The target is bacterial phosphoribosylformylglycinamidine synthase 2.

Target sequence: MKNDYSIGLTKISVPPTLLYSVIGKIRDVRKAVTMDAKRPKDLVYILGETRDELGGSEWFAQNGSVGSKVPQVNAKKAMKLYRALHRAITAGLVASCHDCSDGGLGVALAETAFAGGLGMHVDLKDVPYRGKKRNDYIMFSETASRFVVTIHPGNQRRFEKAMTGNVFAEIGFVSADGWFEVTGINGRLIVKDKINQLKEAWQKPLNF

Starting nanobody, numbered sequentially along the chain: EVQLVESGGGLVQAGGSLRLSCVASGITFEYSRMAWYRQPPGNERDWVATIRTTSSTYADSVKGRFTVSRDNAKNTLYLQMNSLEPEDTATYYCWDEWNRIWGQGTLVTVSS

Computed backbone of the complex, before any changes:
């Protein structure tokens, strides 16, 4: 087996400065669970549909002109998701929860793993997506009303039942190996970084 | 020790069908995220299909023709391949993402 490629933090697909973000505040989510990954083998889910809404993202600031739509909110779908997520959290089904805000899914995943001091392995093929199917669009779209959650495996079936009627997918798992890995839509590894390296890259803008 | 052993490969005519098996040992199969990849002669390994506890996904090139399934009691992952085309000729590998283990591969040759 020699097909795996290591893509370090300094490689082009995910520049370190794109992982910098100001952590948004979601009062209801914070009262119920924290954003940090808790245990190896926990399942990683995305909640909400991702669309090609890259306007204003730090990815486009690094790579030139914006070519996609400004994020939009469907209030009815958002409230349906929030209610289901709230019920799942209240029932104790959710180990961690982090919103997808500045920097999109990629930043939310990295922050979840880094905050827990745990590795994570994610597959973009499984992300519910509407629009042009590209790794960078899926990773860095700032589509509103999405969450990254982690679920203890024993809660999986109850959690999925609680999410009935919403868009969601299992996209990966939390690991003890200290690696943050993302597999792209073609099945090839596009990100492989150590959590320590992610932490340093995330913190650089703050350290002056 | 975790081991994955593929079988069921062989020569088949275009339009035909074949069922691959991957027997796993040393794992708790119900928690595993399993996949099929294939490596055409002289090319890189490409993703084919992934199975999870509640769902499965497929590469666009195989949707509607291939079906991934598993039997947890037998620790066996399956790939049912229908309407085979010469472009499906490859060595097929199973992959356990949690344990990061590849099988040895099984060769599928589709003739005209």
């Amino acid at each position: 087996m020699k097909n795996d490629y290591s893509i370090g933090l300094t490689k082009i697909s995910v520049p370190p400065t794109l992982l910098y973000s100001v952590i948004g505040k979601i009062r209801d989510v914070r009262k119920a669970v924290t954003m940090d990954a808790k245990r190896p083998k926990d399942l990683v889910y995305i909640l909400g549909e991702t669309r090609d809404e890259l306007g204003g993202s730090e990815w486009f600031a690094q790579n030139g002109s914006v070519g996609s739509k400004v994020p939009q909110v469907n209030a009815k779908k958002a409230m349906k998701l929030y209610r289901a997520l709230h019920r799942a959290i209240t029932a104790g089904l959710v180990a961690s929860c982090h919103d997808c805000s500045d920097g999109g899914l990629g930043v939310a995943l990295a922050e979840t793993a880094f905050a827990g001091g745990l590795g994570m392995h994610v597959d973009l093929k499984d992300v519910p997506y509407r629009g042009k199917k590209r790794n960078d669009y899926i990773m860095f779209s700032e589509t509103a009303s999405r969450f990254v959650v982690t679920i203890h495996p024993g809660n999986q079936r109850r959690f999925e039942k609680a999410m009935t009627g919403n868009v969601f997918a299992e996209i990966g798992f939390v690991s003890a190996d200290g690696w943050f890995e993302v597999t792209g839509i073609n099945g090839r590894l596009i990100v492989k970084d150590k959590i320590n390296q992610l932490k340093e890259a995330w913190q650089k803008p703050l350290n002056f | 020790e975790v081991q994955l052993v593929e079988s069921g490969g062989g020569l088949v005519q275009a339009g035909g069908s074949l069922r691959l098996s991957c027997v796993a040992s040393g794992i708790t199969f119900e928690y595993s995220r399993m996949a099929w990849y294939r490596q055409p002669p002289g090319n890189e390994r490409d993703w084919v299909a992934t199975i999870r506890t509640t769902s499965s996904t497929y590469a666009d090139s195989v949707k509607g023709r291939f079906t991934v399934s598993r039997d947890n009691a037998k620790n066996t992952l399956y790939l049912q391949m229908n309407s085979l085309e010469p472009e499906d000729t490859a060595t097929y590998y199973c992959w356990d993402e949690w344990n990061r283990i590849w099988g040895q591969g099984t060769l599928v040759t589709v003739s005209s």

All structures and effects on binding described here are computational predictions, not measurements.

Q: The first trial is N99Y, in the binder's CDR3, where Asn99 makes no consistent contact with the target. What does an aromatic ring do here?

A: The variant ranks lower, and no reliable pose emerges. Asn99 has no lasting contact to lose, so the contacts do not explain the drop. The starting design remains the incumbent.

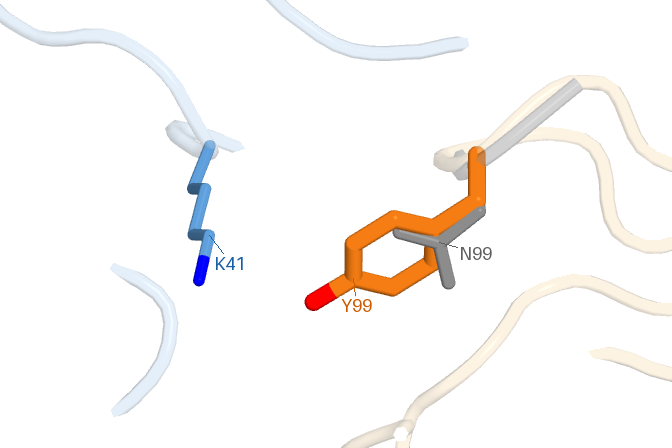
N99Y is overlaid on the earlier pose near target Lys41, with the old side chain gray, the new one orange and target residues blue. The close-ups each come from a single predicted structure, whose polar contacts are dashed; the text follows the consensus of the predictions, so the two can differ.

Q: In the same loop, Trp98 rests against target Pro40, Lys41 and Phe173, while Arg100 lies against target His121 and forms a salt bridge with Glu181. How does W98N/R100H fare?

A: Computed binding falls sharply, and the binder cannot be placed with confidence. Asparagine lacks tryptophan's broad ring, and histidine is shorter than arginine and mostly uncharged. Either loss could be responsible.

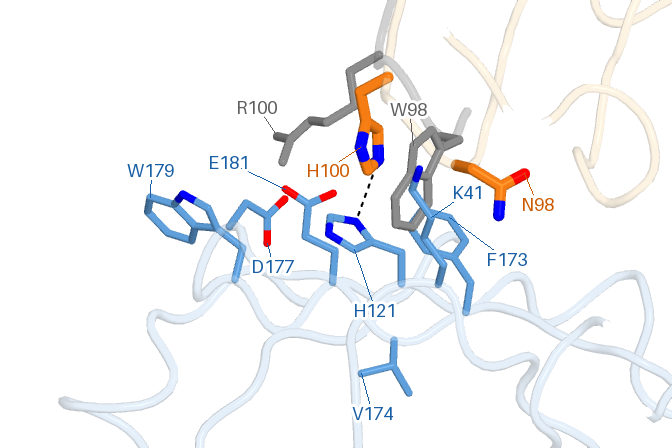
W98N/R100H is shown with target Lys41, His121, Phe173 and Glu181.

Q: Thr54, in CDR2, touches and hydrogen-bonds to Glu160 on a target helix. What follows from T54L?

A: This is a better predicted binder and becomes the incumbent. Leu54 gives up the hydrogen bond but lies across target Gln156, Arg157 and Glu160. These polar residues have hydrocarbon stems, which probably offer leucine a useful surface. Elsewhere, binder Arg33 now touches target Gly172, and binder Glu44 forms a salt bridge with target Arg188.

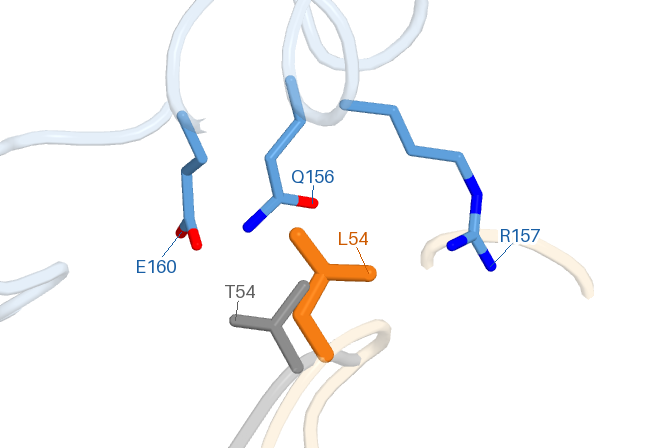
T54L is shown with target Gln156, Arg157 and Glu160.

Q: Glu97, in CDR3, leans on target Phe173, and in the starting design it also sits near the like-charged Asp123. What happens when E97K reverses its charge?

A: The modelled interaction gets much weaker, with no dependable pose. A nearby target acid is evidently not enough to make lysine welcome. One possibility is that the new charge clashes with the binder's own arginines, but the contacts do not settle it.

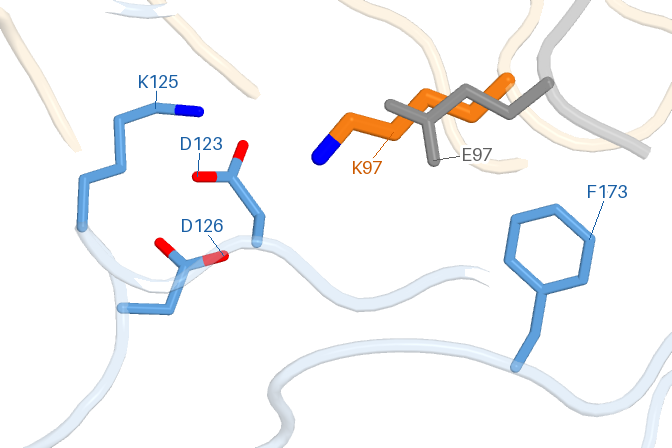
E97K is shown with target Asp123, Lys125, Asp126 and Phe173.

Q: The binder's Leu54 covers the target helix, and its Arg100 hydrogen-bonds to target His121 and pairs with Glu181. Where does L54S/R100D rank?

A: It ranks far below the incumbent, and its placement is uncertain. Serine offers little nonpolar surface, and aspartate would face Glu181 with a like charge. Both are plausible costs, and this trial cannot separate them.

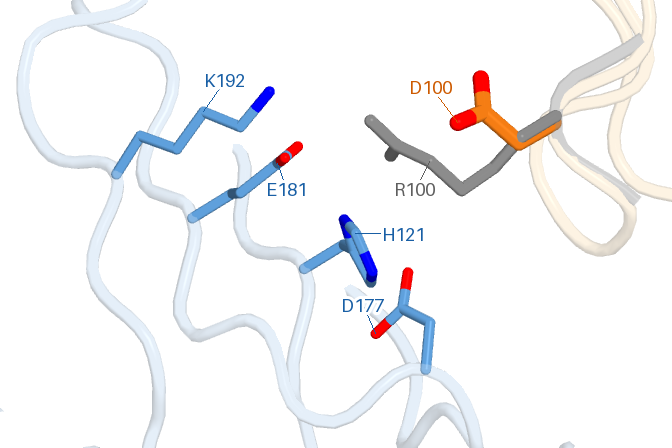
R100D is overlaid on the earlier pose beside target His121, Asp177, Glu181 and Lys192.

Q: In CDR2, Arg52 forms a salt bridge with target Asp126 and touches Glu170, while Leu54 meets Gln156, Arg157 and Glu160. What comes of R52T/L54P?

A: The result is a much poorer predicted binder that finds no convincing pose. Threonine cannot keep the salt bridge, and proline restricts the backbone and may reshape the loop. The damage could come from either or both.

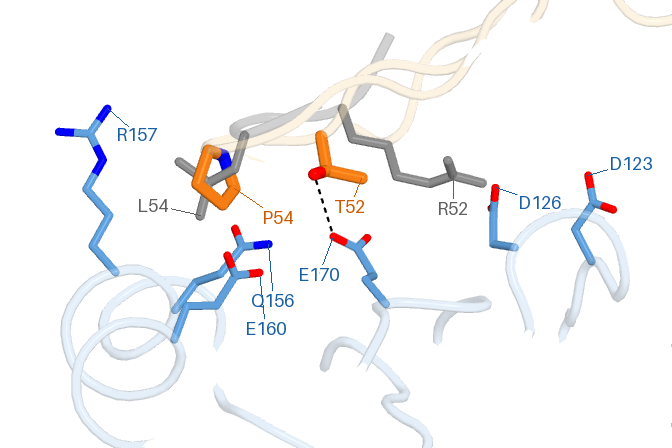
R52T/L54P is shown with target Asp126, Gln156, Arg157, Glu160 and Glu170.

Q: R52G removes the binder side chain that reaches target Asp126 and Glu170. What is the effect of this replacement alone?

A: Computed binding goes down. Gly52 only grazes Glu170. Binder Arg33 takes up a salt bridge with Asp126 while leaving Gly172, and binder Thr53 settles against target Gln156. These adjustments apparently fall short, which suggests that a long, positive side chain at 52 is useful against this acidic patch.

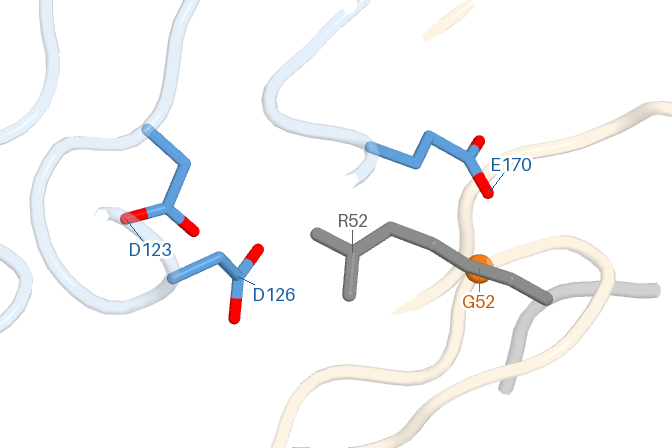
R52G is shown with target Asp123, Asp126 and Glu170.

Q: Thr53, in CDR2, just brushes target Gln156 and Arg157, whereas Arg100 engages His121 and Glu181. How does the binder respond to T53L/R100Y?

A: The modelled interaction weakens greatly, leaving no trustworthy pose. Tyrosine cannot supply the charge that pairs with Glu181, and leucine may be too bulky at 53, though neither replacement is tested alone.

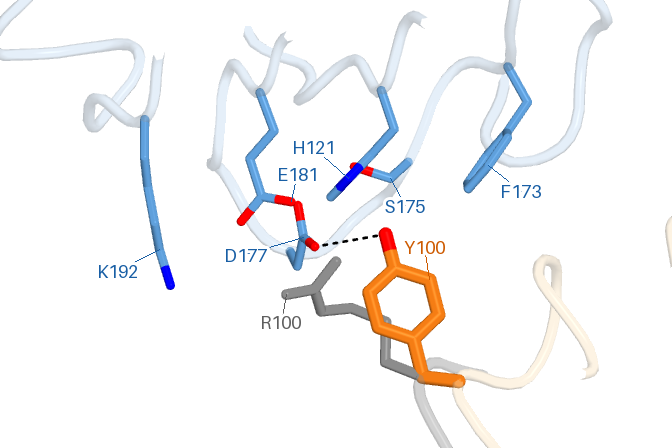
R100Y is shown with target His121, Phe173, Asp177 and Glu181.

Q: T53V keeps the shape of binder Thr53 but swaps its hydroxyl for a methyl group. Does that matter to its light contact with target Gln156 and Arg157?

A: The variant ranks about level with the incumbent, which stays. Val53 skims the same residues, and binder Arg33 loses touch with target Gly172. In this design, the hydroxyl at 53 seems to contribute little.

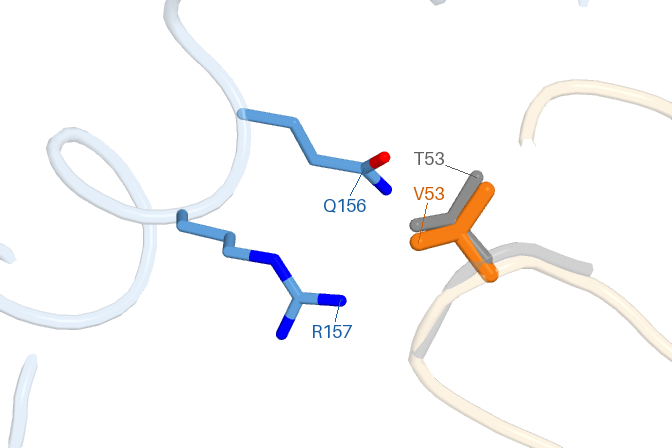
T53V is shown with target Gln156 and Arg157.

Q: The incumbent's Trp98 lies against target Pro40, Lys41, Phe173 and Ser175, and its Arg100 against His121 and Glu181. What does W98L/R100Y do?

A: It ranks far lower, without a well-defined pose. Leucine is nonpolar but may cover too little of the tryptophan's site. R100Y also appears in an earlier pair with a steep drop, so it is a suspect, and the cost of W98L itself is unknown.

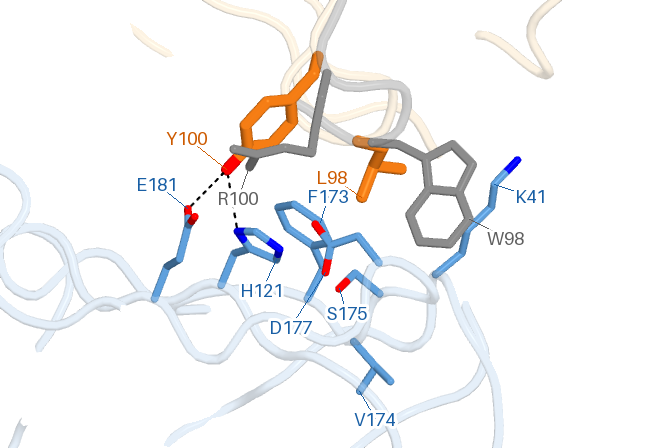
W98L/R100Y is shown with target Lys41, His121, Phe173, Ser175 and Glu181.

Q: Leu54 sits on the target helix, and Thr57, also in CDR2, makes only glancing contact with target Asp126. What is the verdict on L54D/T57Y?

A: Computed binding drops steeply, and no pose is reliable. Aspartate would trade leucine's nonpolar contact for a negative charge near target Glu160. Tyrosine might also crowd the area around Asp126, so the blame cannot be assigned.

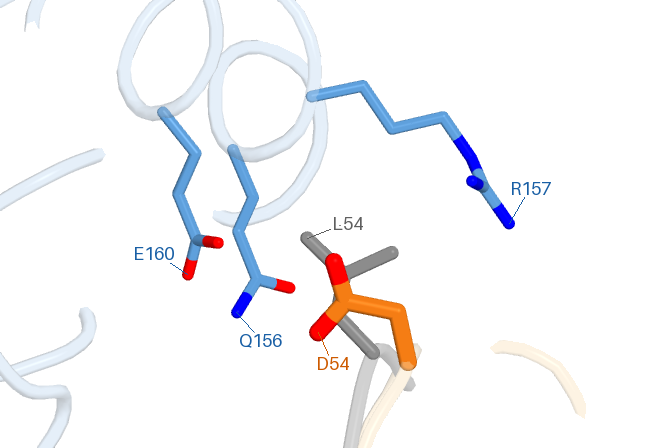
L54D is overlaid on the earlier pose beside target Gln156, Arg157 and Glu160.

Q: Arg33, in CDR1, pairs with target Glu170 and touches Gly172 and Phe173, while Arg52 pairs with Asp126. How does R33V/R52H compare with the incumbent?

A: It is a far poorer predicted binder, with an unresolved placement. Both positive charges facing the acidic patch are largely lost together, and the shorter side chains may leave a gap against the target.

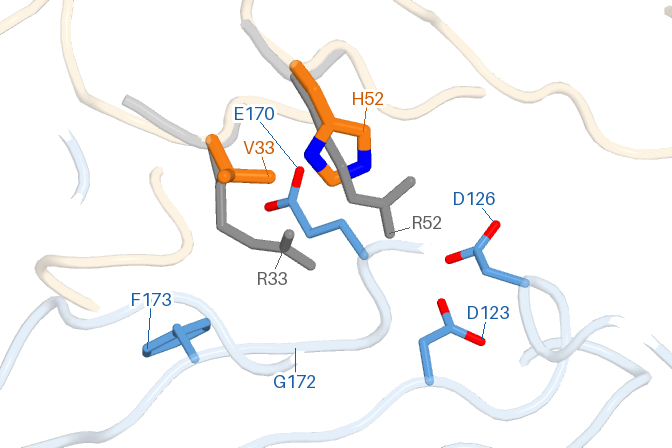
R33V/R52H is overlaid on the earlier pose beside target Asp123, Asp126, Glu170, Gly172 and Phe173.

Q: T53K/R100N removes a positive charge from binder position 100, which meets target His121 and Glu181, and adds one at 53, on the fringe of Gln156 and Arg157. What results?

A: The modelled interaction is much weaker, and the binder has no settled position. Asparagine cannot form the salt bridge to Glu181, and lysine may be repelled by Arg157. Their separate effects remain unknown.

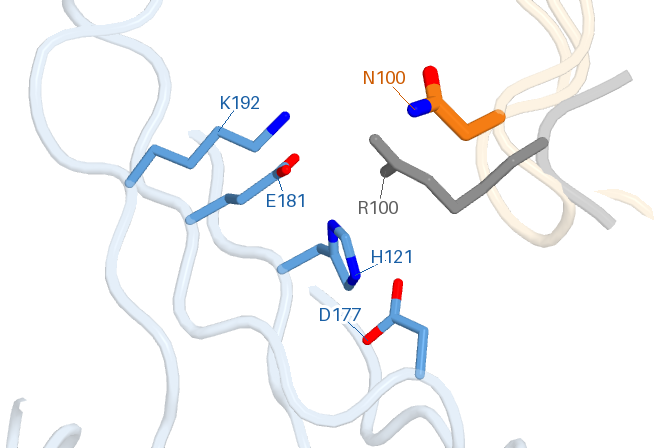
R100N is shown with target His121, Asp177, Glu181 and Lys192.

Q: Tyr31, in CDR1, rests on target Pro153, and Arg52 reaches Asp126 and Glu170. Where does Y31T/R52E land?

A: It lands far down the ranking, with no credible pose. Glutamate among target acids is a likely cause, given that simply removing Arg52 already lowers computed binding. Losing the tyrosine ring may add to the cost.

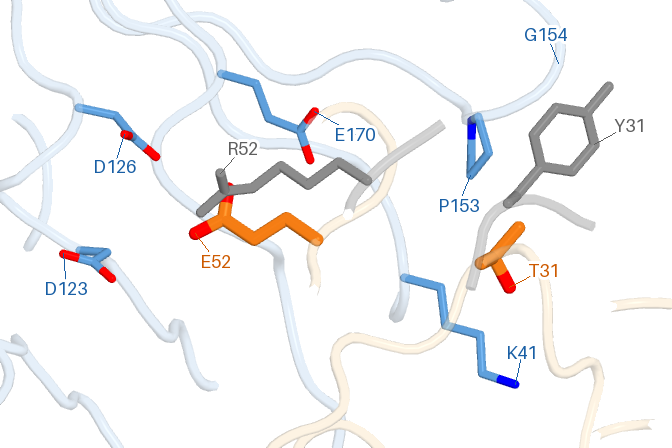
Y31T/R52E is shown with target Asp123, Asp126, Pro153 and Glu170.

Q: Binder Arg52 pairs with target Asp126, and binder Arg100 pairs with Glu181 while hydrogen-bonding to His121. What happens with lysine at both positions, R52K/R100K?

A: Computed binding goes up, and this becomes the incumbent, with Leu54 retained. Lys52 keeps the Asp126 salt bridge and adds a hydrogen bond to the backbone of Glu170. Lys100 leaves His121 but pairs with both Asp177 and Glu181, although the like-charged target Lys192 is still close.

Binder Arg33 also gains salt bridges to target Asp123 and Asp126, and framework Tyr37 hydrogen-bonds to the backbone of target Gly187. Lysine's compact charged tip may fit these acidic sites better than arginine's broad one, but the gain belongs to the pair.

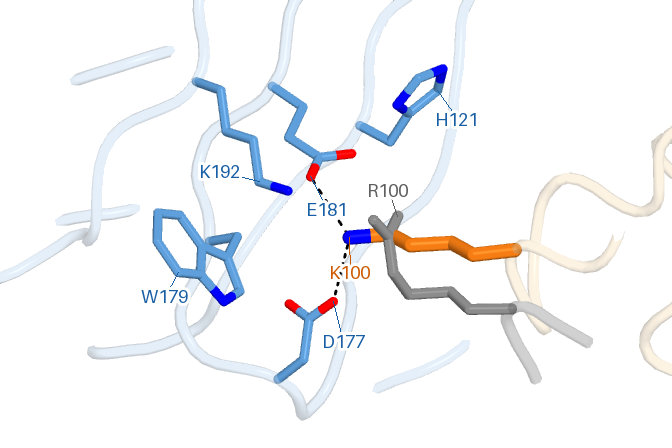
R100K is shown with target His121, Asp177, Glu181 and Lys192.

Q: Binder Arg33 now forms salt bridges with target Asp123, Asp126 and Glu170 and touches Phe173, while binder Glu97 sits close to Asp123. What does R33W/E97L bring?

A: The variant ranks far higher and takes over as the incumbent. Trp33 spreads across Asp123, Glu170, Ile171, Gly172 and Phe173, and hydrogen-bonds to Glu170. Leu97 nestles against target His121 and Phe173.

Elsewhere, binder Trp47 gains contact with target Asn186, and binder Thr53 touches Leu43 and hydrogen-bonds to Gln156. Binder Glu44, Lys52 and Leu54 lose some packing against Arg188, Glu170 and Glu160, respectively.

Glycine has no side chain, so Gly172 probably leaves room for a flat ring to lie on the target strand. Leucine removes the like charge near Asp123 without adding a positive one, as E97K does. Together these changes seem to outweigh the lost salt bridges, though neither is isolated.

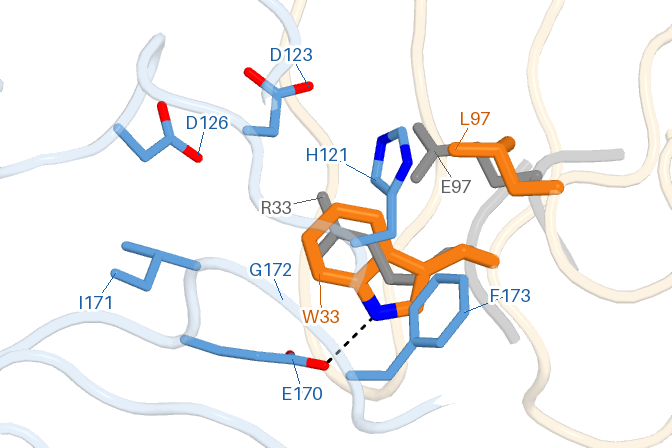
R33W/E97L is shown with target His121, Asp123, Glu170, Ile171, Gly172 and Phe173.

Q: Binder Thr53 now touches target Leu43 and Glu170 and hydrogen-bonds to Gln156 and Glu170. T53S keeps its hydroxyl and drops its methyl group. With what result?

A: The modelled interaction gets weaker, so the incumbent stands. Ser53 holds only the hydrogen bond to Glu170. Binder Thr57 loses its hydrogen bond to target Asp126, while binder Tyr31 regains contact with Pro153. The methyl group probably supplies packing and helps orient the hydroxyl, which fits the tolerance for similarly branched valine in an earlier design.

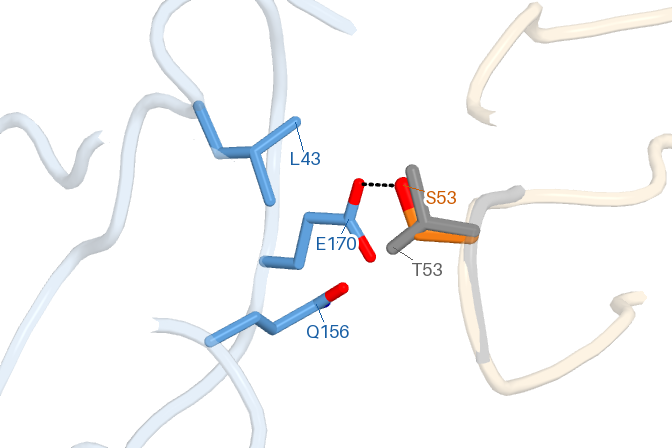
T53S is shown with target Leu43, Gln156 and Glu170.

The best design overall carries R33W/R52K/T54L/E97L/R100K. It ranks far above the start, and its interface is predicted with confidence.

Final sequence: EVQLVESGGGLVQAGGSLRLSCVASGITFEYSWMAWYRQPPGNERDWVATIKTLSSTYADSVKGRFTVSRDNAKNTLYLQMNSLEPEDTATYYCWDLWNKIWGQGTLVTVSS

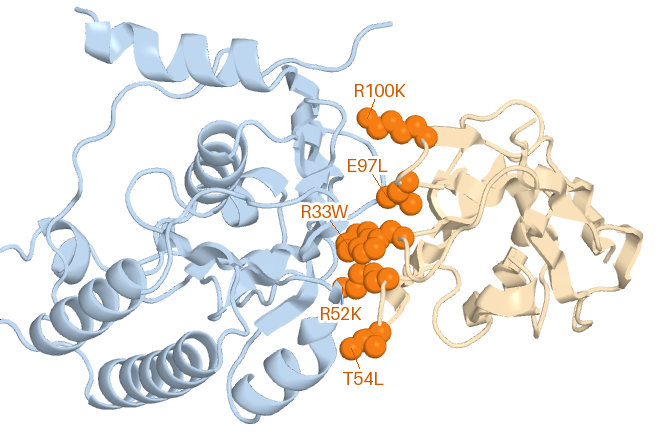
The whole final complex is shown with the target pale blue, the binder pale orange and the side chains that differ from the start as orange spheres.

What does this target want from a binder? The predictions favor aromatic and nonpolar side chains around target Phe173: Trp33 along the strand from Glu170 to Phe173, Leu97 beside His121, and Trp98 against Pro40 and Lys41. On either side they favor positive charges, with Lys52 meeting target Asp126 and Lys100 meeting Asp177 and Glu181.

Near the target helix, they favor leucine at binder position 54 and a small, branched residue such as threonine at 53, with Thr57 hydrogen-bonding to target Asp126. The binder's framework completes the modelled interface: Glu44 and Asp46 pair with target Arg188, Asp60 pairs with Lys125, and Tyr37 and Trp47 meet the loop around Gly187.

Judged on single replacements, the predictions argue against glycine at binder position 52, serine at 53, lysine at 97 and tyrosine at 99. Less directly, since the evidence comes from pairs, they discourage giving up the positive charge at 100, shrinking Trp98, or placing an acid at 52, 54 or 100, where the target presents acids of its own.